User: The target is a Copia-like polyprotein/retrotransposon from Ceratobasidium sp. AG-Ba: MSNTGGTTGGTTAPNPNSSPLTTTAVLPSSSGSIRIPPLRGSENWRIWRVRMEDLLGELELMEYVDGMKAKPSTGASSLADWQKSDRKARGIIRRCVDDTVMTNILACETSSDVWTQLKQLYKVADIVAIIELR

The starting antibody Fv, numbered sequentially along each chain: VH: QVQLQQSGPGLVKPSGTLSLTCAVSGAFDPDDYFLSWVRQSPGRGLEWIGGIFNGGITLYSPSLKSRVTMSVDQPKNQFSLHLTSVTAADTAVYYCARRQNGEEYWGQGTLVTVSS VL: DIQLTQSPSSLSVSVGDRVTITCRASQAIGLLSAWYQQKPGKAPKLLLYAADKLASGVPSRFSGSGSGTDFTLTISSLQPEDFATYYCQHFMGGIFFGGGTKVEIK

In silico complex, binder last:
Amino acid sequence: MSNTGGTTGGTTAPNPNSSPLTTTAVLPSSSGSIRIPPLRGSENWRIWRVRMEDLLGELELMEYVDGMKAKPSTGASSLADWQKSDRKARGIIRRCVDDTVMTNILACETSSDVWTQLKQLYKVADIVAIIELR
Amino acid sequence: QVQLQQSGPGLVKPSGTLSLTCAVSGAFDPDDYFLSWVRQSPGRGLEWIGGIFNGGITLYSPSLKSRVTMSVDQPKNQFSLHLTSVTAADTAVYYCARRQNGEEYWGQGTLVTVSS
Amino acid sequence: DIQLTQSPSSLSVSVGDRVTITCRASQAIGLLSAWYQQKPGKAPKLLLYAADKLASGVPSRFSGSGSGTDFTLTISSLQPEDFATYYCQHFMGGIFFGGGTKVEIK
């Protein structure tokens, strides 16, 4: 029941949605922080992907995640900065997945490998997903 | 150059505890390493025992998880394996390994024999 | 648990041969596969990770392919130092090895 004692006046109202929301991730954004529900699997892949792409794009990290900014050669002067940004992108994604999903990406070393792995495991064709949802 | 040096007793009594330590040259990076224990019986294949990720996140082989614990001592750059209630089936060469960025380094291996 | 079935269990070949070893997972593992080489008395050596990425210092005659459940290791022209046992591995929810393929001189 969604009915709570929050209507009893004078008490700090409990958030009626707080039980499911204990699973949201707090992530950095350009203006502070943002809350995104973690990826659980195929069931929330589509909305999770859009939110994550928007955030990573805002932070100018999406080019690492989609592989458009390739890892520099070993010994290149730009390698350390690339690695710092890639780790930040990977860290943001990792903080926004549940524990089962985390175990499926632990061995991925770059953010683009994480992203490829998540797509291969959890992306469902739009037609298949619609049929299964009814 | 990264080196992994194993230490621990090579003989353990049945029903006892197997304890091994792996010392790693260089610091652990809690965000960017994967540490494992793997064993191999003589003339047999490889069996993963478990691994430590992000300085404390552990995964154990399902067949061993009731008997195995692992830990990291970051100040000493060491990680350890404890396997309880051992039997002759646990006799094997035990390896520690560290993997990062397509590079993987293995300890020298320790033959542990379970015998009375 | 995701099982790995590696085939063949052994292979009798000559120097210069093209060698292909296959590994089948009981469920899709994405790109989280690896291949190892092991010689007697030595620790395993990582050859390939993330399906097709060569580990540092591994010769280009080694290559990997596959996705989903079926993965291959290919040696384009076998060299004398390549006689060894090869293992596949996956990193899905834990780490599991295939049973191995012993590559022997014919």
């Amino acid at each position: 029941m969604s009915n709570t004692g929050g209507t009893t006046g004078g008490t700090t109202a409990p958030n009626p949605n707080s039980s499911p929301l204990t699973t949201t991730a707090v992530l950095p954004s350009s203006s502070g922080s943002i809350r995104i529900p973690p990826l659980r699997g195929s069931e929330n892949w589509r909305i999770w992907r859009v939110r994550m792409e928007d955030l990573l794009g805002e932070l100018e990290l999406m080019e690492y995640v989609d592989g458009m900014k390739a890892k520099p050669s070993t010994g290149a002067s730009s390698l350390a900065d690339w690695q710092k940004s890639d780790r930040k992108a990977r860290g943001i994604i990792r903080r926004c997945v549940d524990d089962t999903v985390m175990t499926n990406i632990l061995a991925c070393e770059t953010s683009s490998d994480v992203w490829t792995q998540l797509k291969q495991l959890y992306k469902v064709a739009d037609i298949v997903a619609i049929i299964e949802l009814r | 150059q990264v080196q992994l040096q194993q230490s621990g007793p090579g003989l353990v009594k049945p029903s006892g505890t197997l304890s091994l330590t792996c010392a790693v040259s260089g610091a652990f990076d809690p965000d960017d390493y994967f540490l494992s224990w793997v064993r191999q019986s003589p003339g047999r294949g490889l069996e993963w025992i478990g691994g430590i990720f992000n300085g404390g996140i552990t995964l154990y082989s399902p067949s061993l998880k009731s008997r195995v614990t692992m830990s990291v001592d970051q100040p000493k750059n060491q990680f350890s394996l404890h396997l309880t209630s051992v039997t002759a089936a646990d006799t094997a060469v035990y390896y520690c390994a560290r993997r990062q960025n397509g590079e993987e380094y293995w300890g020298q291996g320790t033959l542990v024999t379970v015998s009375s | 648990d995701i099982q790995l079935t590696q085939s063949p269990s052994s292979l009798s070949v000559s120097v210069g041969d093209r060698v292909t070893i296959t590994c089948r997972a009981s469920q899709a593992i994405g790109l989280l596969s690896a291949w190892y080489q092991q010689k007697p008395g030595k620790a395993p050596k990582l050859l390939l990770y993330a399906a097709d990425k060569l580990a540092s210092g591994v010769p280009s005659r080694f290559s990997g392919s596959g996705s989903g459940t079926d993965f291959t290791l290919t040696i384009s022209s076998l060299q004398p130092e390549d006689f060894a046992t090869y293992y596949c591995q996956h990193f899905m929810g834990g780490i599991f090895f295939g049973g191995g393929t012993k590559v022997e001189i014919k």

Reply: Every structure and outcome here is computed, without experimental confirmation.

User: Following heavy-chain F53L/N54L and light-chain G30R, how does binding compare with the start?

Reply: It is predicted to be far worse. Originally, heavy-chain F53 rests against target L106, heavy-chain N54 grazes target R94, and light-chain G30 skims target Q117, Q120 and L121. The variant has no reliable pose, so its contacts are unknown.

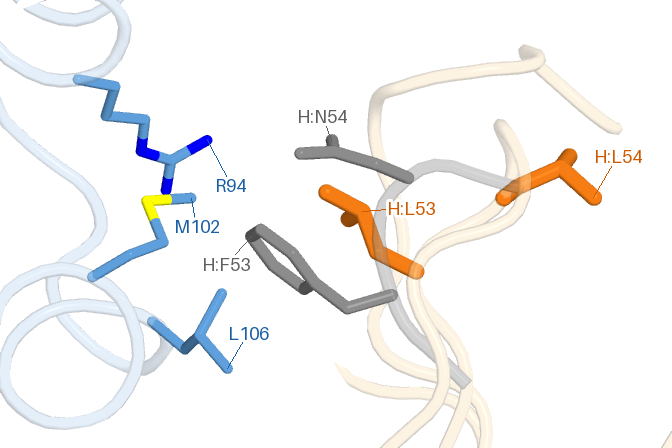
Heavy-chain F53L/N54L near target R94, M102 and L106, with old side chains gray, new ones orange and target residues blue. Throughout, dashed lines are the polar contacts of just the one model drawn; the text follows the consensus of the predictions, so the two can differ.

User: Evaluate heavy-chain P30D with light-chain I95P: better, worse or equivalent?

Reply: A better predicted binder, so both mutations carry forward. Neither position had a steady contact, and now heavy-chain D30 just brushes target R87. The pose shifts: light-chain L31 gains packing against target D113, while heavy-chain D29 loses its salt bridge to target R87. These contacts don't clearly explain the gain.

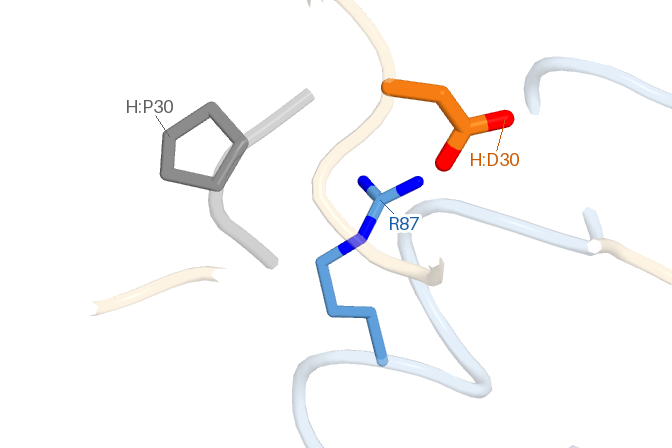
Heavy-chain P30D near target R87.

User: Is heavy-chain D32E/N101D with light-chain M92F an improvement on the best design so far?

Reply: No, a large predicted step backward. Beforehand, heavy-chain D32 pairs with target R90, heavy-chain N101 makes a backbone hydrogen bond with target E109, and light-chain M92 lies against target N104 and L121. The variant cannot be placed confidently, and no single mutation can be blamed.

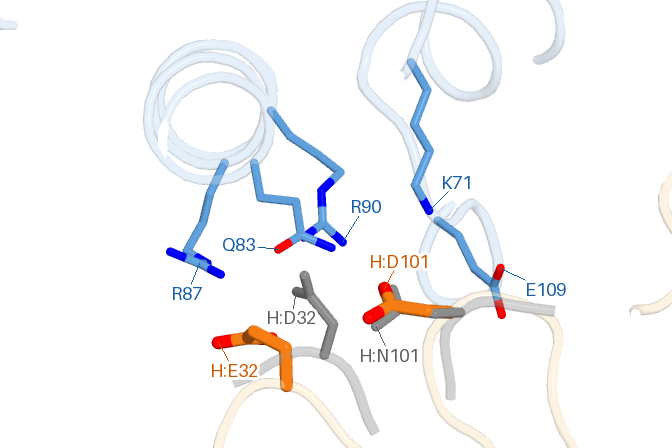
Heavy-chain D32E/N101D near target K71, R90 and E109.

User: Would heavy-chain F53L/R99H with light-chain L31F lose grip?

Reply: Yes, its modelled grip loosens sharply, leaving no dependable pose. Heavy-chain F53 had covered target L106 and A107, and heavy-chain R99 had grazed target E109. Light-chain L31 had nestled against target D113 and T116, on a helix where a phenyl ring may fit poorly.

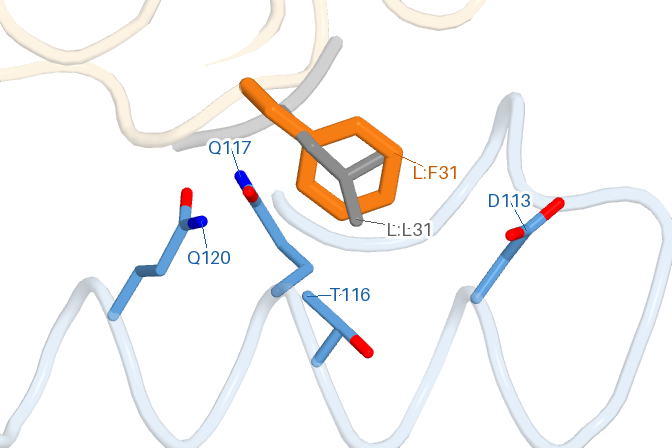
Light-chain L31F near target D113, T116, Q117 and Q120.

User: Does heavy-chain D32R/I57L with light-chain L32I affect binding at all?

Reply: Yes, it greatly weakens predicted binding. Heavy-chain I57 had touched target L106, and light-chain L32 target A107, C108 and Q117. The new contacts are uncertain, but heavy-chain D32R plausibly turns a salt bridge with target R90 into repulsion.

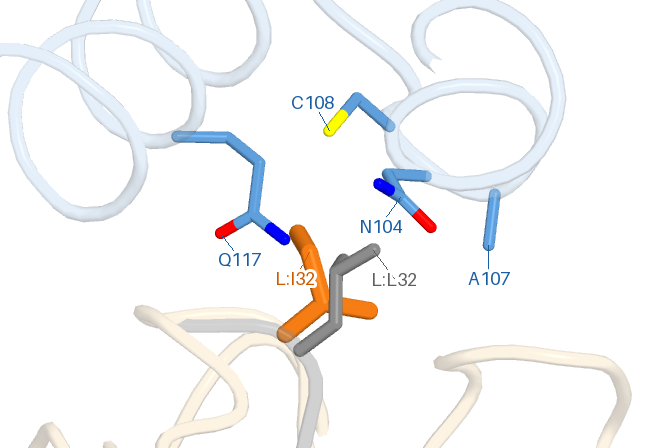
Light-chain L32I near target A107, C108 and Q117.

User: How does the binder compare after heavy-chain R99M/Q100R and light-chain G30L?

Reply: It is expected to bind much worse. Both original heavy-chain residues lightly touch target E109, and light-chain G30 skims the target helix around Q120. No convincing pose emerges; perhaps that glycine's position has little room for a side chain.

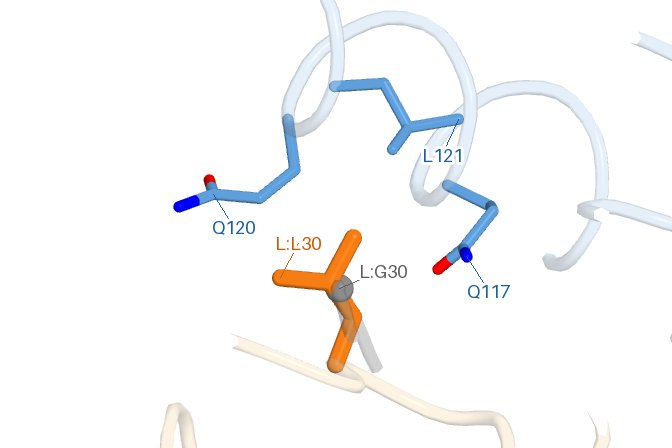
Light-chain G30L near target Q117, Q120 and L121.

User: Is heavy-chain D31G/G102A with light-chain L32P better, worse or equivalent?

Reply: A far worse predicted binder, with no settled pose. Heavy-chain D31 had brushed target R87, and heavy-chain G102 had a backbone hydrogen bond with target E109. Replacing light-chain L32, which lay against target A107, C108 and Q117, with proline may both sacrifice packing and distort the loop.

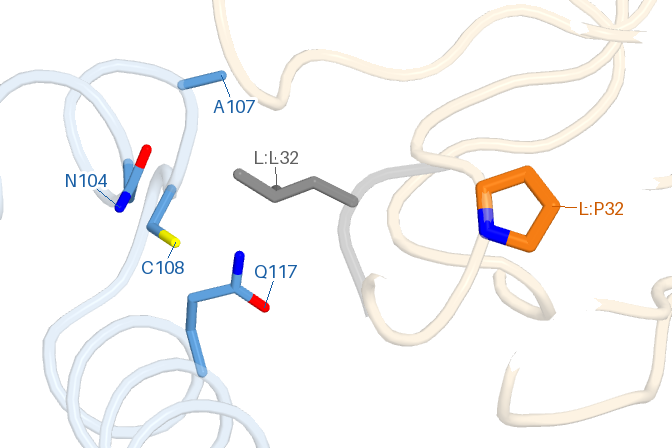
Light-chain L32P near target A107, C108 and Q117.

User: Does heavy-chain G102F with light-chain I29E/Y49H improve on the best design so far?

Reply: No, predicted binding falls steeply. Heavy-chain G102 and light-chain I29 had backbone hydrogen bonds with target E109 and Q117 respectively, while light-chain Y49 grazed target E109. The new arrangement is unresolved, but added bulk or charge could displace those backbones.

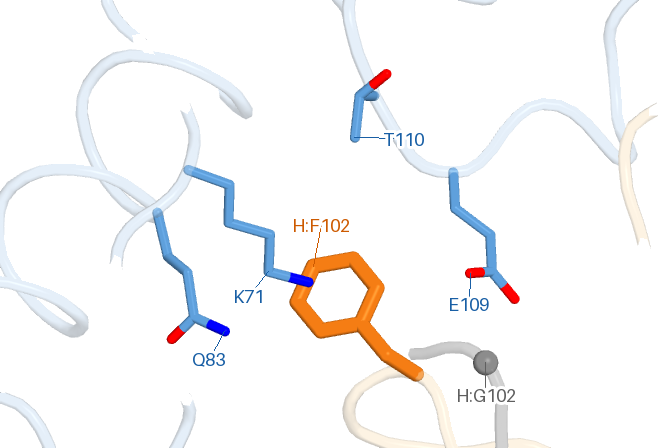
Heavy-chain G102F near target K71, E109 and T110.

User: Would heavy-chain N101D with light-chain L31I/F91S loosen the grip?

Reply: No, the computed grip tightens greatly, and all three carry forward. Heavy-chain N101D trades its backbone hydrogen bond with target E109 for a salt bridge to target K71. Light-chain I31 keeps the packing against target D113 and T116 and the backbone bond with Q117, adding packing against Q117 but losing the bond with Q120. Light-chain F91S gives up packing against target A107, only brushing it and T103.

Heavy-chain N101D also appears in round 3's setback, so the accompanying mutations evidently matter.

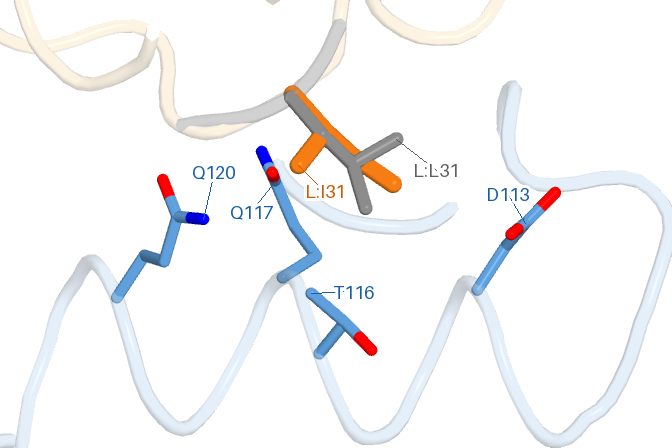
Light-chain L31I near target D113, T116, Q117 and Q120.

User: Does heavy-chain D31E with light-chain G30A do anything to binding?

Reply: Yes, modelled binding weakens severely, with no trustworthy pose. Heavy-chain D31 had formed a salt bridge with target R87, and light-chain G30 had skimmed target Q117, Q120 and L121. Each mutation adds just one carbon, suggesting that spacing or backbone shape is critical at one site or both.

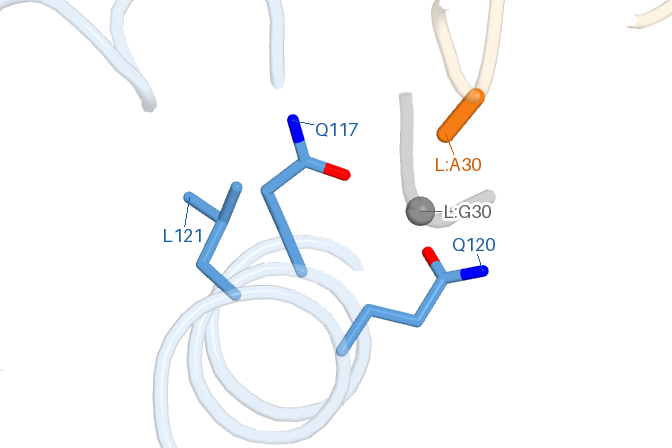
Light-chain G30A near target Q117, Q120 and L121.

User: Following heavy-chain F53W and light-chain I31T/K53F, how does binding compare?

Reply: Predicted binding is far worse, and the placement uncertain. Phenylalanine cannot reproduce light-chain K53's salt bridge with target D113. Threonine offers target D113, T116 and Q117 less nonpolar surface than light-chain I31, and tryptophan may suit target L106 less well than heavy-chain F53.

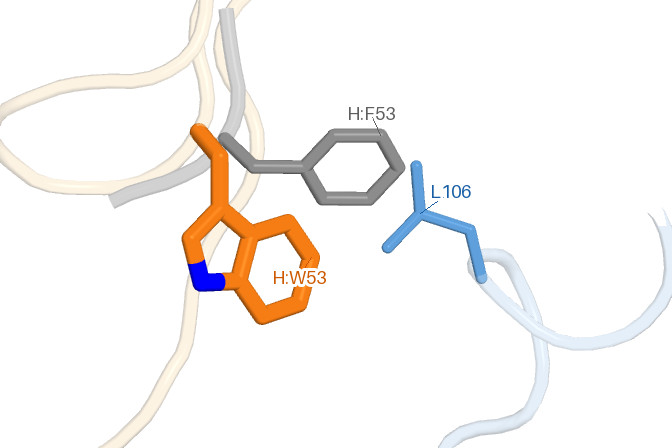
Heavy-chain F53W near target L106.

User: Evaluate heavy-chain I57M with light-chain L32K: better, worse or equivalent?

Reply: Much worse in the prediction, without a credible pose. Heavy-chain I57 had leaned on target L106, and light-chain L32 on target A107, C108 and Q117. Burying lysine's charge could be costly, although the setbacks involving isoleucine and proline there hint that leucine's shape also matters.

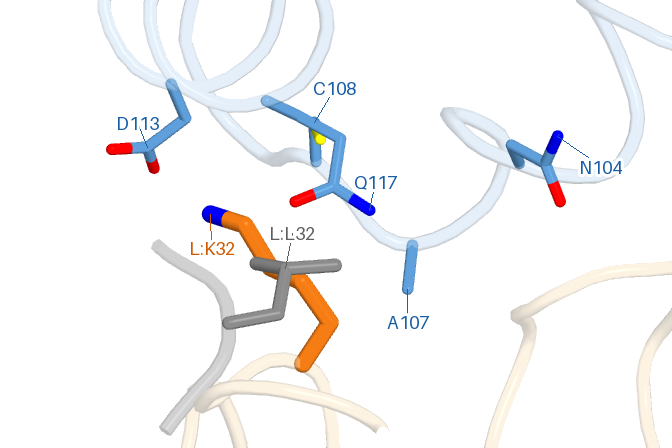
Light-chain L32K near target A107, C108, D113 and Q117.

User: Is light-chain G30F/I31L/M92L an improvement?

Reply: No, a large computed step backward. Light-chain F30 gains packing against target Q120 and L121, and light-chain L92 retains target N104 and L121. However, light-chain L31 merely grazes target Q117, light-chain I29 loses its hydrogen bond there, and light-chain L32 leaves target A107.

Heavy-chain contacts rearrange too: F34 replaces I57 against target L106, F53 reaches target M102, and D32 pairs with target R94. The new ring may lever the light-chain loop off the helix, outweighing the gains.

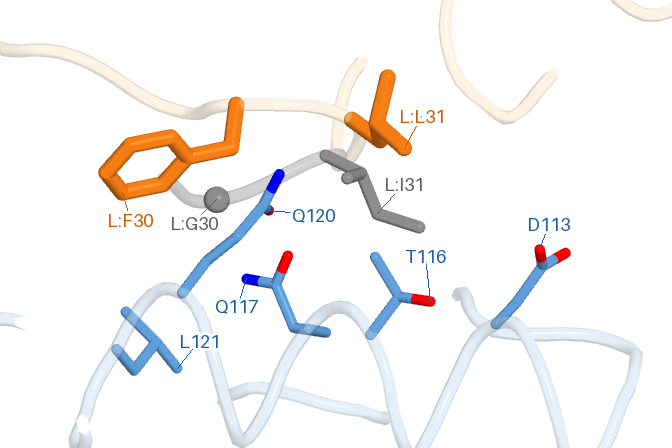
Light-chain G30F/I31L near target Q117, Q120 and L121.

User: Would heavy-chain F28S/G56E with light-chain D52S lose grip?

Reply: No, its predicted grip tightens, so these mutations stay. None of these positions steadily contacts the target before or after. Elsewhere, heavy-chain D31 and D32 gain salt bridges with target R90 and R94 respectively, suggesting an indirect effect on loop placement.

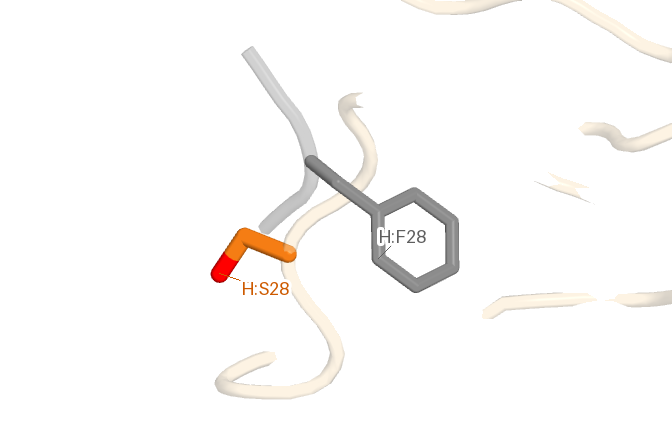
Heavy-chain F28S, with no target residue close enough to draw.

User: Does heavy-chain D101K with light-chain Y49R/K53Y change binding at all?

Reply: Yes, expected binding drops sharply, and no clear pose remains. Light-chain Y49 had only brushed target E109, but heavy-chain D101 had paired with target K71, and light-chain K53 with target D113. Losing both salt bridges probably outweighs relieving the repulsion between heavy-chain D101 and target E109.

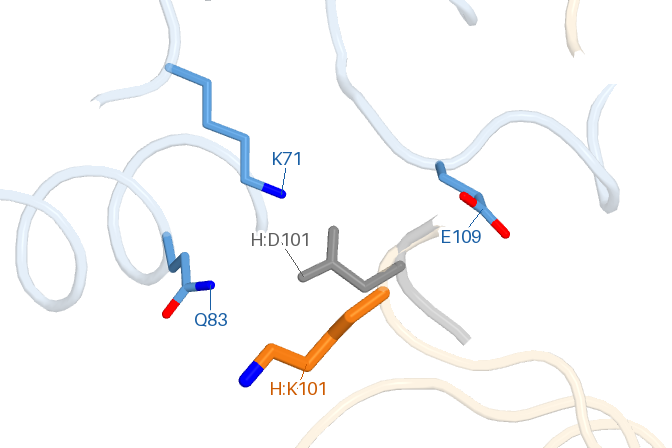
Heavy-chain D101K near target K71, Q83 and E109.

User: How does binding compare after heavy-chain D32S and light-chain I31L/M92Y?

Reply: It is modelled as far worse, with the new contacts undetermined. Serine cannot maintain heavy-chain D32's salt bridges to target R90 and R94. The other mutations may disturb light-chain I31 against the target's Q117 helix and light-chain M92 against target N104 and L121.

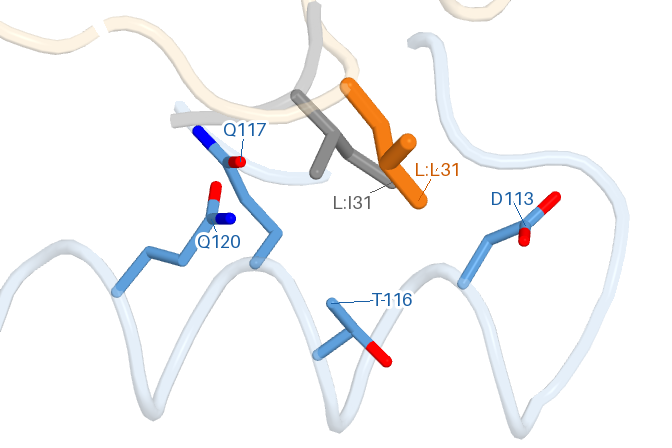
Light-chain I31L near target D113, T116, Q117 and Q120.

User: Which design is best overall?

Reply: Round 14's, predicted to bind far better than the start. It carries heavy-chain F28S/P30D/G56E/N101D and light-chain L31I/D52S/F91S/I95P: VH: QVQLQQSGPGLVKPSGTLSLTCAVSGASDDDDYFLSWVRQSPGRGLEWIGGIFNGEITLYSPSLKSRVTMSVDQPKNQFSLHLTSVTAADTAVYYCARRQDGEEYWGQGTLVTVSS VL: DIQLTQSPSSLSVSVGDRVTITCRASQAIGILSAWYQQKPGKAPKLLLYAASKLASGVPSRFSGSGSGTDFTLTISSLQPEDFATYYCQHSMGGPFFGGGTKVEIK

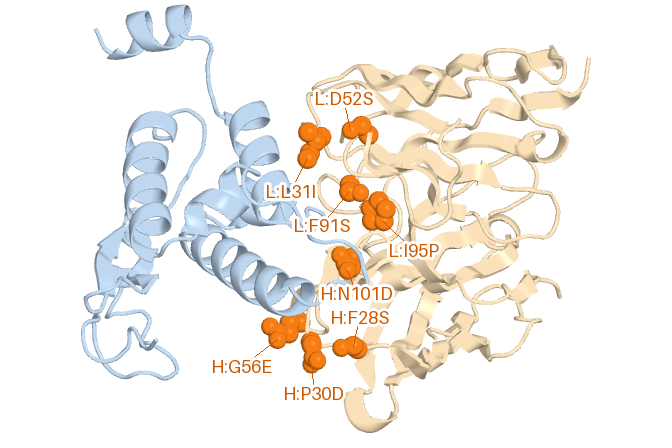
The final complex, with the target pale blue, the binder pale orange and side chains differing from the start as orange spheres.

User: What does this target want from a binder?

Reply: The predictions favor complementary charges: heavy-chain D31 and D32 facing target R87, R90 and R94, heavy-chain D101 and R99 facing target K71 and E109 respectively, and light-chain K53 facing target D113.

They also favor closely fitted nonpolar side chains: heavy-chain F53 and I57 on target L106, light-chain I31 along the target's Q117 helix, light-chain L32 on target A107 and C108, and light-chain M92 on target N104 and L121.

They disfavor removing or reversing those charges, reshaping that packing even conservatively, and replacing light-chain G30 or heavy-chain G102. Because every round combines mutations, each individual preference remains an inference.